The target was a PD(D/E)XK endonuclease domain-containing protein: MKVGLSVSVPFGDSDRYDLLVDDYETLYRVQCKTGSWVNGSIRFNLYSSTVEESGRVDTDYTPDEIDAYAVYSPKTEHVYWVPIGDTGNGEMRLRVEDPHPKAPKSRINWAEEYRLTEQII

The starting nanobody, numbered sequentially along its chain, was: EVQLVESGGGVVQPGGSLRLSCVASRIDSLSATMAWYRQTPGNQRDWLATIFRRGSPKYADSVKGRFTVSRDNAKNTVYLQMNSLRPEDTALYYCRDHLRDYWGQGTLVTVSS

All structures, and all verdicts on whether a mutation strengthened, weakened or preserved binding, were computed rather than measured.

## Step 1: Ser29, Lys58 and His98

Mutating the binder's serine 29 to lysine, lysine 58 to histidine and histidine 98 to isoleucine raised predicted affinity, making this the current lead. Lys58 had sat near the target's similarly charged Arg115, whereas His58 hydrogen-bonded to it and to the Glu112 backbone. Lys29 leaned against target Glu25, while Ile98 gave up close contact with target Trp81 and Tyr114. Relieving charge repulsion plausibly helped, though no mutation was tested alone.

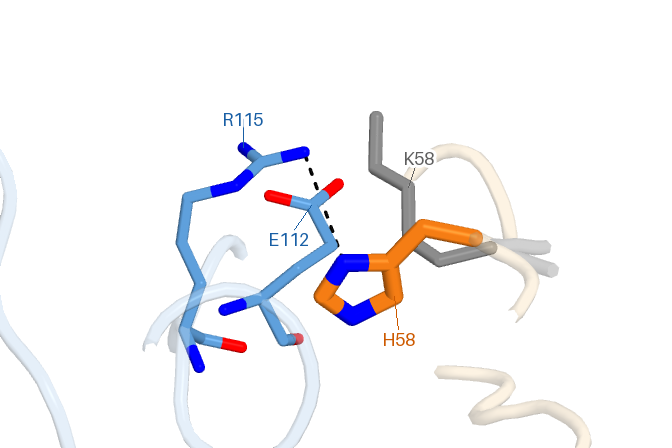
Lysine 58 to histidine beside target Glu112 and Arg115, with the old side chain gray, the new one orange and target residues blue. Each close-up shows one of several predicted models, with close polar atoms joined by dashes; the text follows the consensus of the predictions, so the two can differ.

## Step 2: Ala32 and Arg96

With alanine 32 changed to leucine and arginine 96 to lysine, predicted affinity fell sharply, and both were discarded. Arg96 had formed a salt bridge with target Asp86, while Ala32 had no steady partner. The variant could not be placed reliably on the target, leaving the cause unclear.

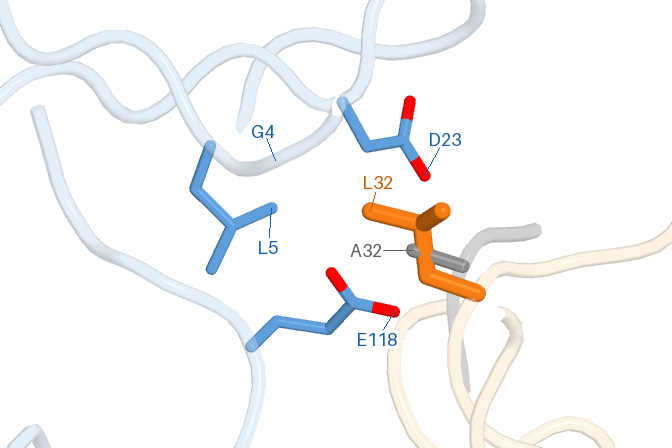
Alanine 32 to leucine, with target Leu5, Asp23 and Glu118.

## Step 3: Ile98 and Leu99

Isoleucine 98 to tyrosine and leucine 99 to serine sent predicted affinity far below the current lead's. Leu99, in CDR3, had rested against the target's aromatic Tyr28 and Trp81. A small, polar serine would probably cover those rings poorly, but no dependable structure emerged to show it.

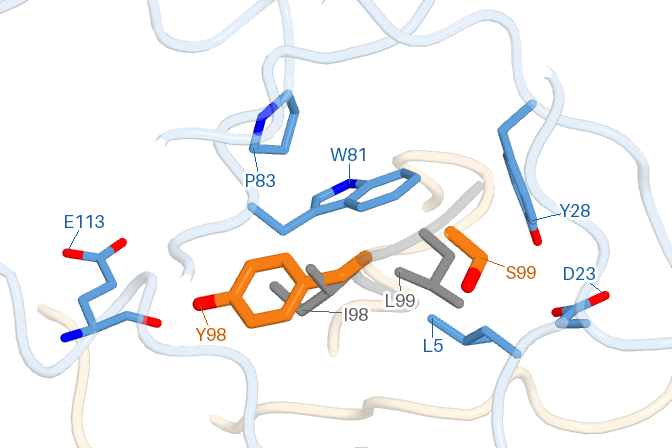
Isoleucine 98 to tyrosine and leucine 99 to serine, overlaid on the earlier pose near target Tyr28, Trp81 and Pro83.

## Step 4: Arg53 and Leu99

Arginine 53 to leucine, paired with leucine 99 to threonine, caused a steep fall in predicted affinity. The binding geometry was uncertain. Since Arg53 had no consistent target contact, the likelier cause was losing leucine's hydrophobic reach toward target Tyr28 and Trp81.

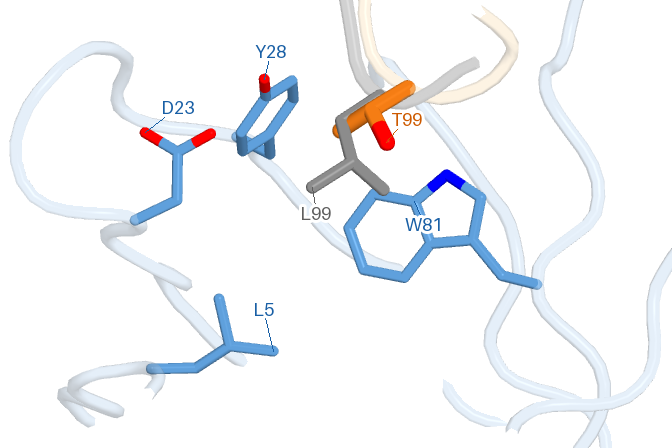
Leucine 99 to threonine, with target Leu5, Tyr28 and Trp81.

## Step 5: Ile98 and Asp101

When isoleucine 98 went to tyrosine and aspartate 101 to alanine, predicted affinity dropped heavily. Tyr98 lay against target Trp81 and Tyr114, hydrogen-bonding to the latter's backbone, and Ala101 removed a negative charge near target Asp86. Both looked favorable locally. Elsewhere, however, Arg100 lost its hydrogen bond to target Thr26 and His58 its packing against target Arg115, which may have outweighed the gains.

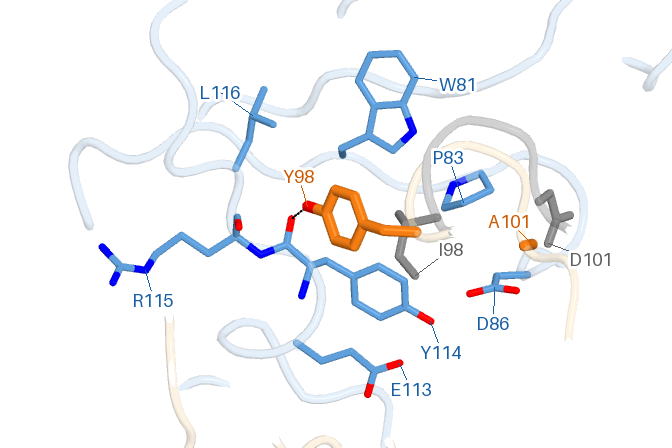
Isoleucine 98 to tyrosine and aspartate 101 to alanine, with target Trp81, Pro83, Asp86 and Tyr114.

## Step 6: Ser31 and Leu99

Serine 31 to aspartate and leucine 99 to asparagine greatly lowered predicted affinity. No trustworthy complex emerged, but either could have hurt: Asn99 offered a polar amide to the aromatic patch, and Asp31 put an acid where serine had grazed target Asp23.

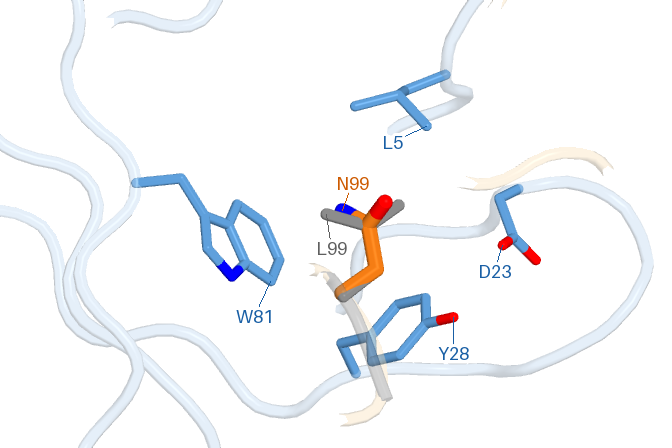
Leucine 99 to asparagine, overlaid on the earlier pose near target Asp23, Tyr28 and Trp81.

## Step 7: Thr33 and Ser56

With threonine 33 changed to leucine and serine 56 to threonine, predicted affinity rose, and both joined the step 1 mutations in the current lead. Thr33 had only brushed target Leu116, but leucine nestled against both Leu116 and Ile120. Thr56 stayed peripheral, suggesting that hydrophobic contact mattered more. Lys29 also gained a salt bridge to target Glu25, although His58 lost its contacts with target Arg115.

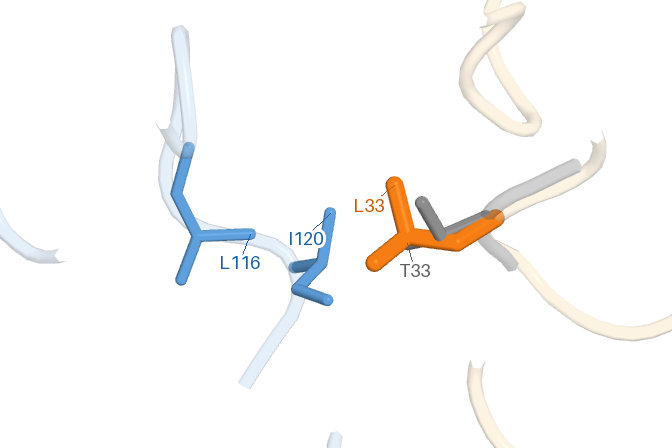
Threonine 33 to leucine, with target Leu116 and Ile120.

## Step 8: His58 and Arg96

Histidine 58 to glutamine and arginine 96 to isoleucine cut predicted affinity severely. Isoleucine could not preserve the salt bridge to target Asp86, and glutamine may not have reproduced histidine's hydrogen bonds to target Glu112. The variant's placement was too uncertain to check.

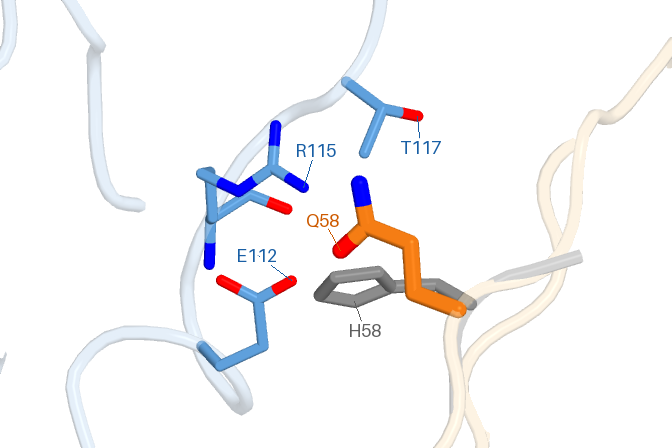
Histidine 58 to glutamine, overlaid on the earlier pose near target Glu112, Arg115 and Thr117.

## Step 9: Leu99 and Arg100

Next came leucine 99 to tryptophan and arginine 100 to threonine, and predicted affinity plunged. Trp99 kept contact with target Tyr28 and Trp81 and reached Leu5 and Val21, but not Ile120. Thr100 lost the hydrogen bond to target Thr26 and only skimmed Tyr28. The larger ring apparently could not offset these losses, and may itself have disturbed the fit.

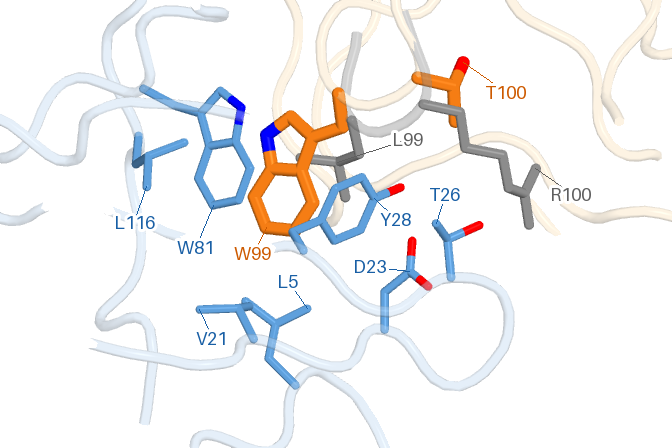
Leucine 99 to tryptophan and arginine 100 to threonine, with target Leu5, Val21, Thr26, Tyr28 and Trp81.

## Step 10: Ala32, Arg53 and Arg100

Alanine 32 to lysine, arginine 53 to methionine and arginine 100 to asparagine produced a large fall in predicted affinity, with no well-defined complex. Possible costs included placing a charge where Ala32 had touched the target's hydrophobic Ile120, and shortening the side chain that had reached target Thr26.

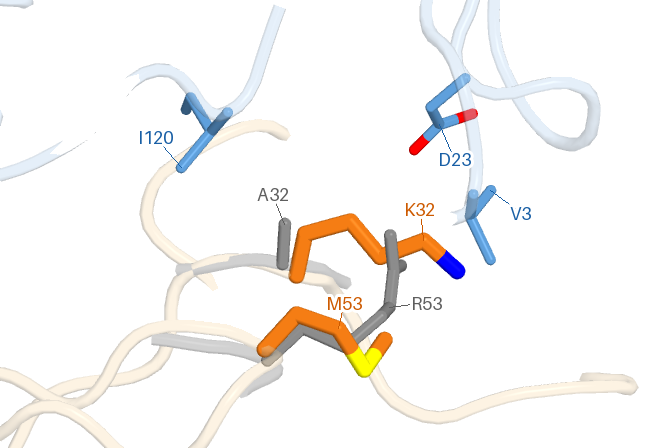
Arginine 53 to methionine and alanine 32 to lysine, overlaid on the earlier pose near target Val3, Asp23 and Ile120.

## Step 11: Phe52, Arg54 and Arg100

After phenylalanine 52 went to tyrosine, arginine 54 to methionine and arginine 100 to asparagine, predicted affinity was much lower. Tyr52 hydrogen-bonded to the target's Thr117 backbone but lost Leu116, and Met54 found no steady partner. Asn100 hydrogen-bonded to target Tyr28 instead of Thr26. Ala32 and Leu99 also parted from target Ile120, so weaker hydrophobic packing may have contributed.

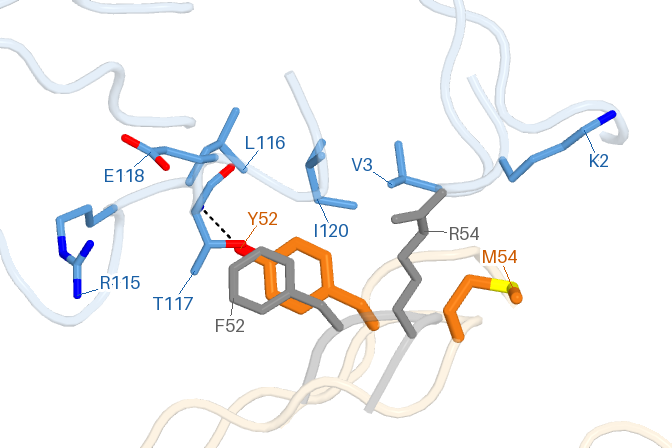
Phenylalanine 52 to tyrosine and arginine 54 to methionine, with target Leu116, Thr117, Glu118 and Ile120.

## Step 12: Asp28 and Asp101

Changing aspartate 28 to tyrosine and aspartate 101 to serine drove predicted affinity far down. Neither residue at binder position 28 steadily touched the target, while Ser101 met target Pro83 and hydrogen-bonded to Asp86. Those contacts did not explain the fall. The whole binder shifted, though, and Gln44 lost its hydrogen bond to target Arg107.

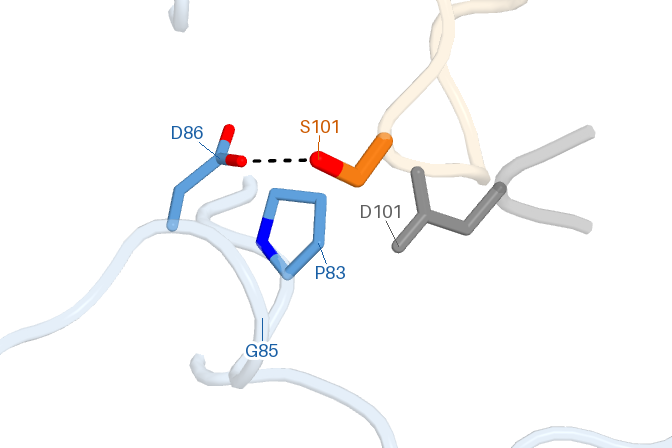
Aspartate 101 to serine, with target Pro83, Gly85 and Asp86.

## Step 13: Phe52 and His58

Phenylalanine 52 to leucine and histidine 58 back to lysine reduced predicted affinity sharply, leaving no convincing binding geometry. Phe52 had covered target Leu116, Thr117 and Ile120. Lysine may have sacrificed histidine's hydrogen bonds to target Glu112 and restored the repulsion with Arg115.

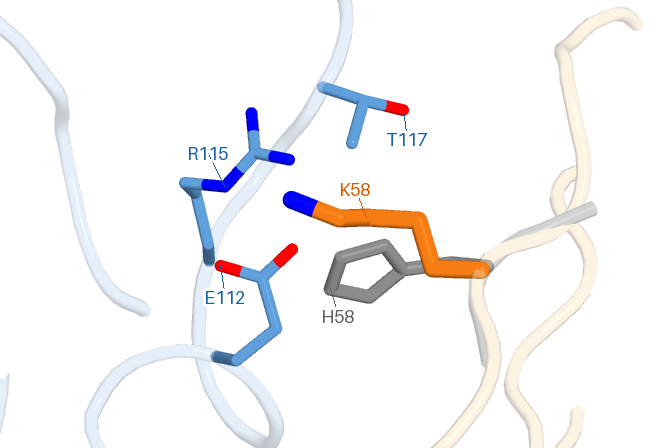
Histidine 58 to lysine, overlaid on the earlier pose near target Glu112, Arg115 and Thr117.

## Step 14: His58 and Arg100

Histidine 58 to asparagine came with arginine 100 to methionine, and predicted affinity tumbled. The complex could not be modelled with confidence. Methionine lacks the polar tip that probably held Arg100 to target Thr26, and asparagine may have been too short to engage target Glu112.

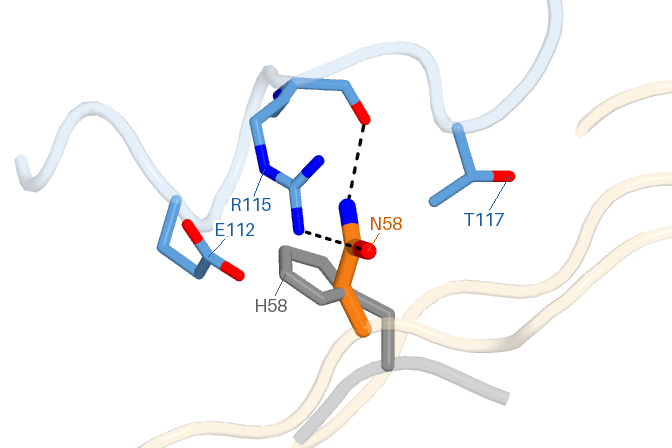
Histidine 58 to asparagine, with target Glu112, Arg115 and Thr117.

## Step 15: His58 and Arg96

With histidine 58 mutated to isoleucine and arginine 96 to histidine, predicted affinity fell steeply. No reliable arrangement was found, but chemistry suggested reasons: isoleucine's side chain cannot hydrogen-bond to target Glu112, and a shorter, mostly neutral histidine is a poor salt-bridge partner for target Asp86.

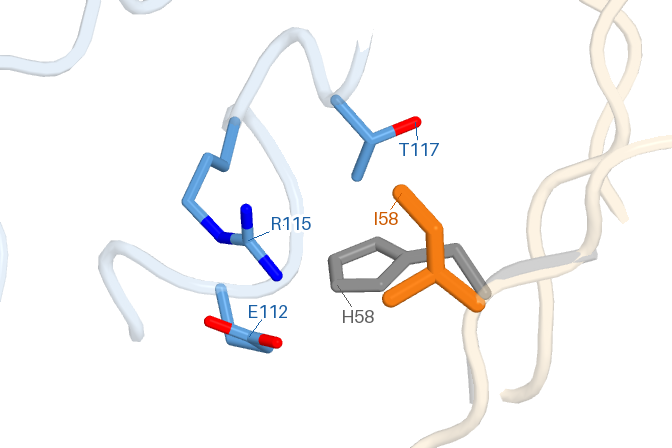
Histidine 58 to isoleucine, overlaid on the earlier pose near target Glu112, Arg115 and Thr117.

## Step 16: Phe52 and Arg53

Phenylalanine 52 to arginine and arginine 53 to lysine lifted predicted affinity, replacing the current lead that had stood since step 7. Arg52 kept contact with target Leu116, formed a salt bridge with Glu118 and hydrogen-bonded to the Arg115 backbone, despite that residue's like charge. Lys53 stayed out of contact. Binder Leu33, Trp47 and Thr50 gained contacts with target Tyr114, Trp110 and Glu113, respectively, so the benefit may have come from a broader resettling, even though Lys29 lost its salt bridge.

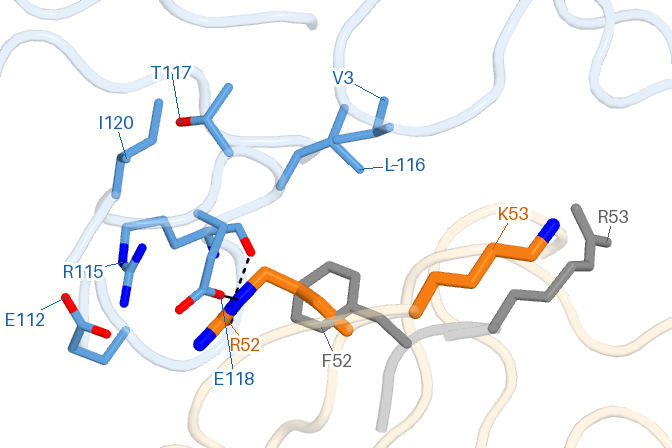
Phenylalanine 52 to arginine and arginine 53 to lysine, with target Arg115, Leu116 and Glu118.

## Step 17: Lys29 and Arg52

Lysine 29 back to serine and arginine 52 to leucine left predicted affinity essentially level, so the current lead stayed. Either residue at 29 merely grazed target Glu25. Leu52 touched target Glu118 without a salt bridge, while binder Thr56 gained a hydrogen bond to that glutamate. Arginine's charge therefore seemed dispensable, which also cast suspicion on Lys58 in step 13.

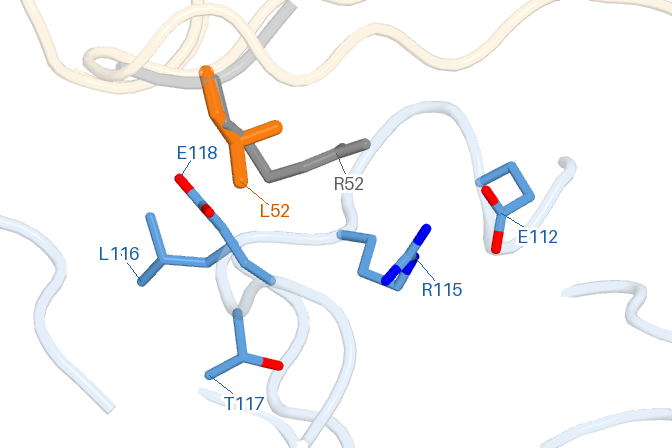
Arginine 52 to leucine, with target Arg115, Leu116 and Glu118.

## Step 18: Leu33, Gly55 and Arg96

Leucine 33 to histidine, glycine 55 to glutamate and arginine 96 to lysine lowered predicted affinity and were not kept. Glu55 formed a salt bridge with target Arg115, and Lys96 retained the one with target Asp86. His33 hydrogen-bonded to the target's Glu113 backbone, but binder Thr50 lost its hold there, and Arg52 left target Leu116. The new polar contacts may not have repaid those losses.

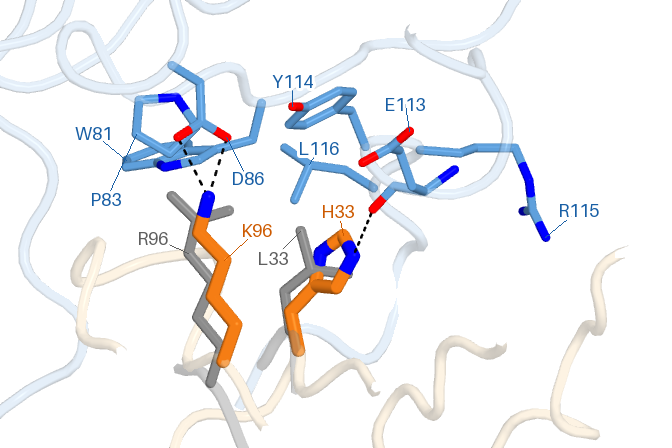
Leucine 33 to histidine and arginine 96 to lysine, with target Asp86, Glu113 and Tyr114.

## What this target wants

The step 16 design was the best overall, with predicted affinity far above the start and a confidently modelled interface. It carried Lys29, Leu33, Arg52, Lys53, Thr56, His58 and Ile98.

Its sequence was: EVQLVESGGGVVQPGGSLRLSCVASRIDKLSALMAWYRQTPGNQRDWLATIRKRGTPHYADSVKGRFTVSRDNAKNTVYLQMNSLRPEDTALYYCRDILRDYWGQGTLVTVSS

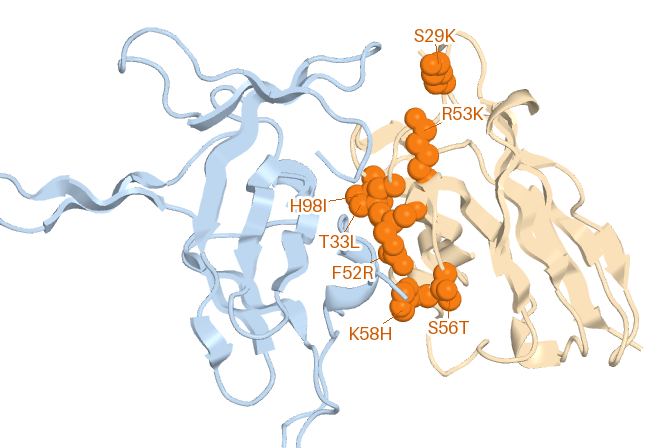
The final complex, with the target pale blue, the binder pale orange and side chains that differ from the start as orange spheres.

The predictions favored a hydrophobic center of medium-sized side chains: Leu99 against target Tyr28 and Trp81, Leu33 against target Tyr114, and Ile98 beside target Pro83. Around it, they favored polar partners for the target's acids, with His58 meeting Glu112, Arg96 meeting Asp86, and Arg100 reaching Asp23 as well as Thr26. Binder position 52 accepted arginine or leucine near target Glu118. The unmutated framework residues Tyr37, Gln44 and Trp47 added contacts along the target from Arg107 to Glu113.

The predictions disfavored polar or very bulky residues at binder position 99, tyrosine at 98, larger residues at 32, and the tested replacements for His58, Arg96, Arg100 and Asp101. Because mutations always came in combination, these are patterns rather than isolated effects. Overall, the modelling favored preserving the hydrophobic center and its polar rim over adding hydrogen bonds at their expense.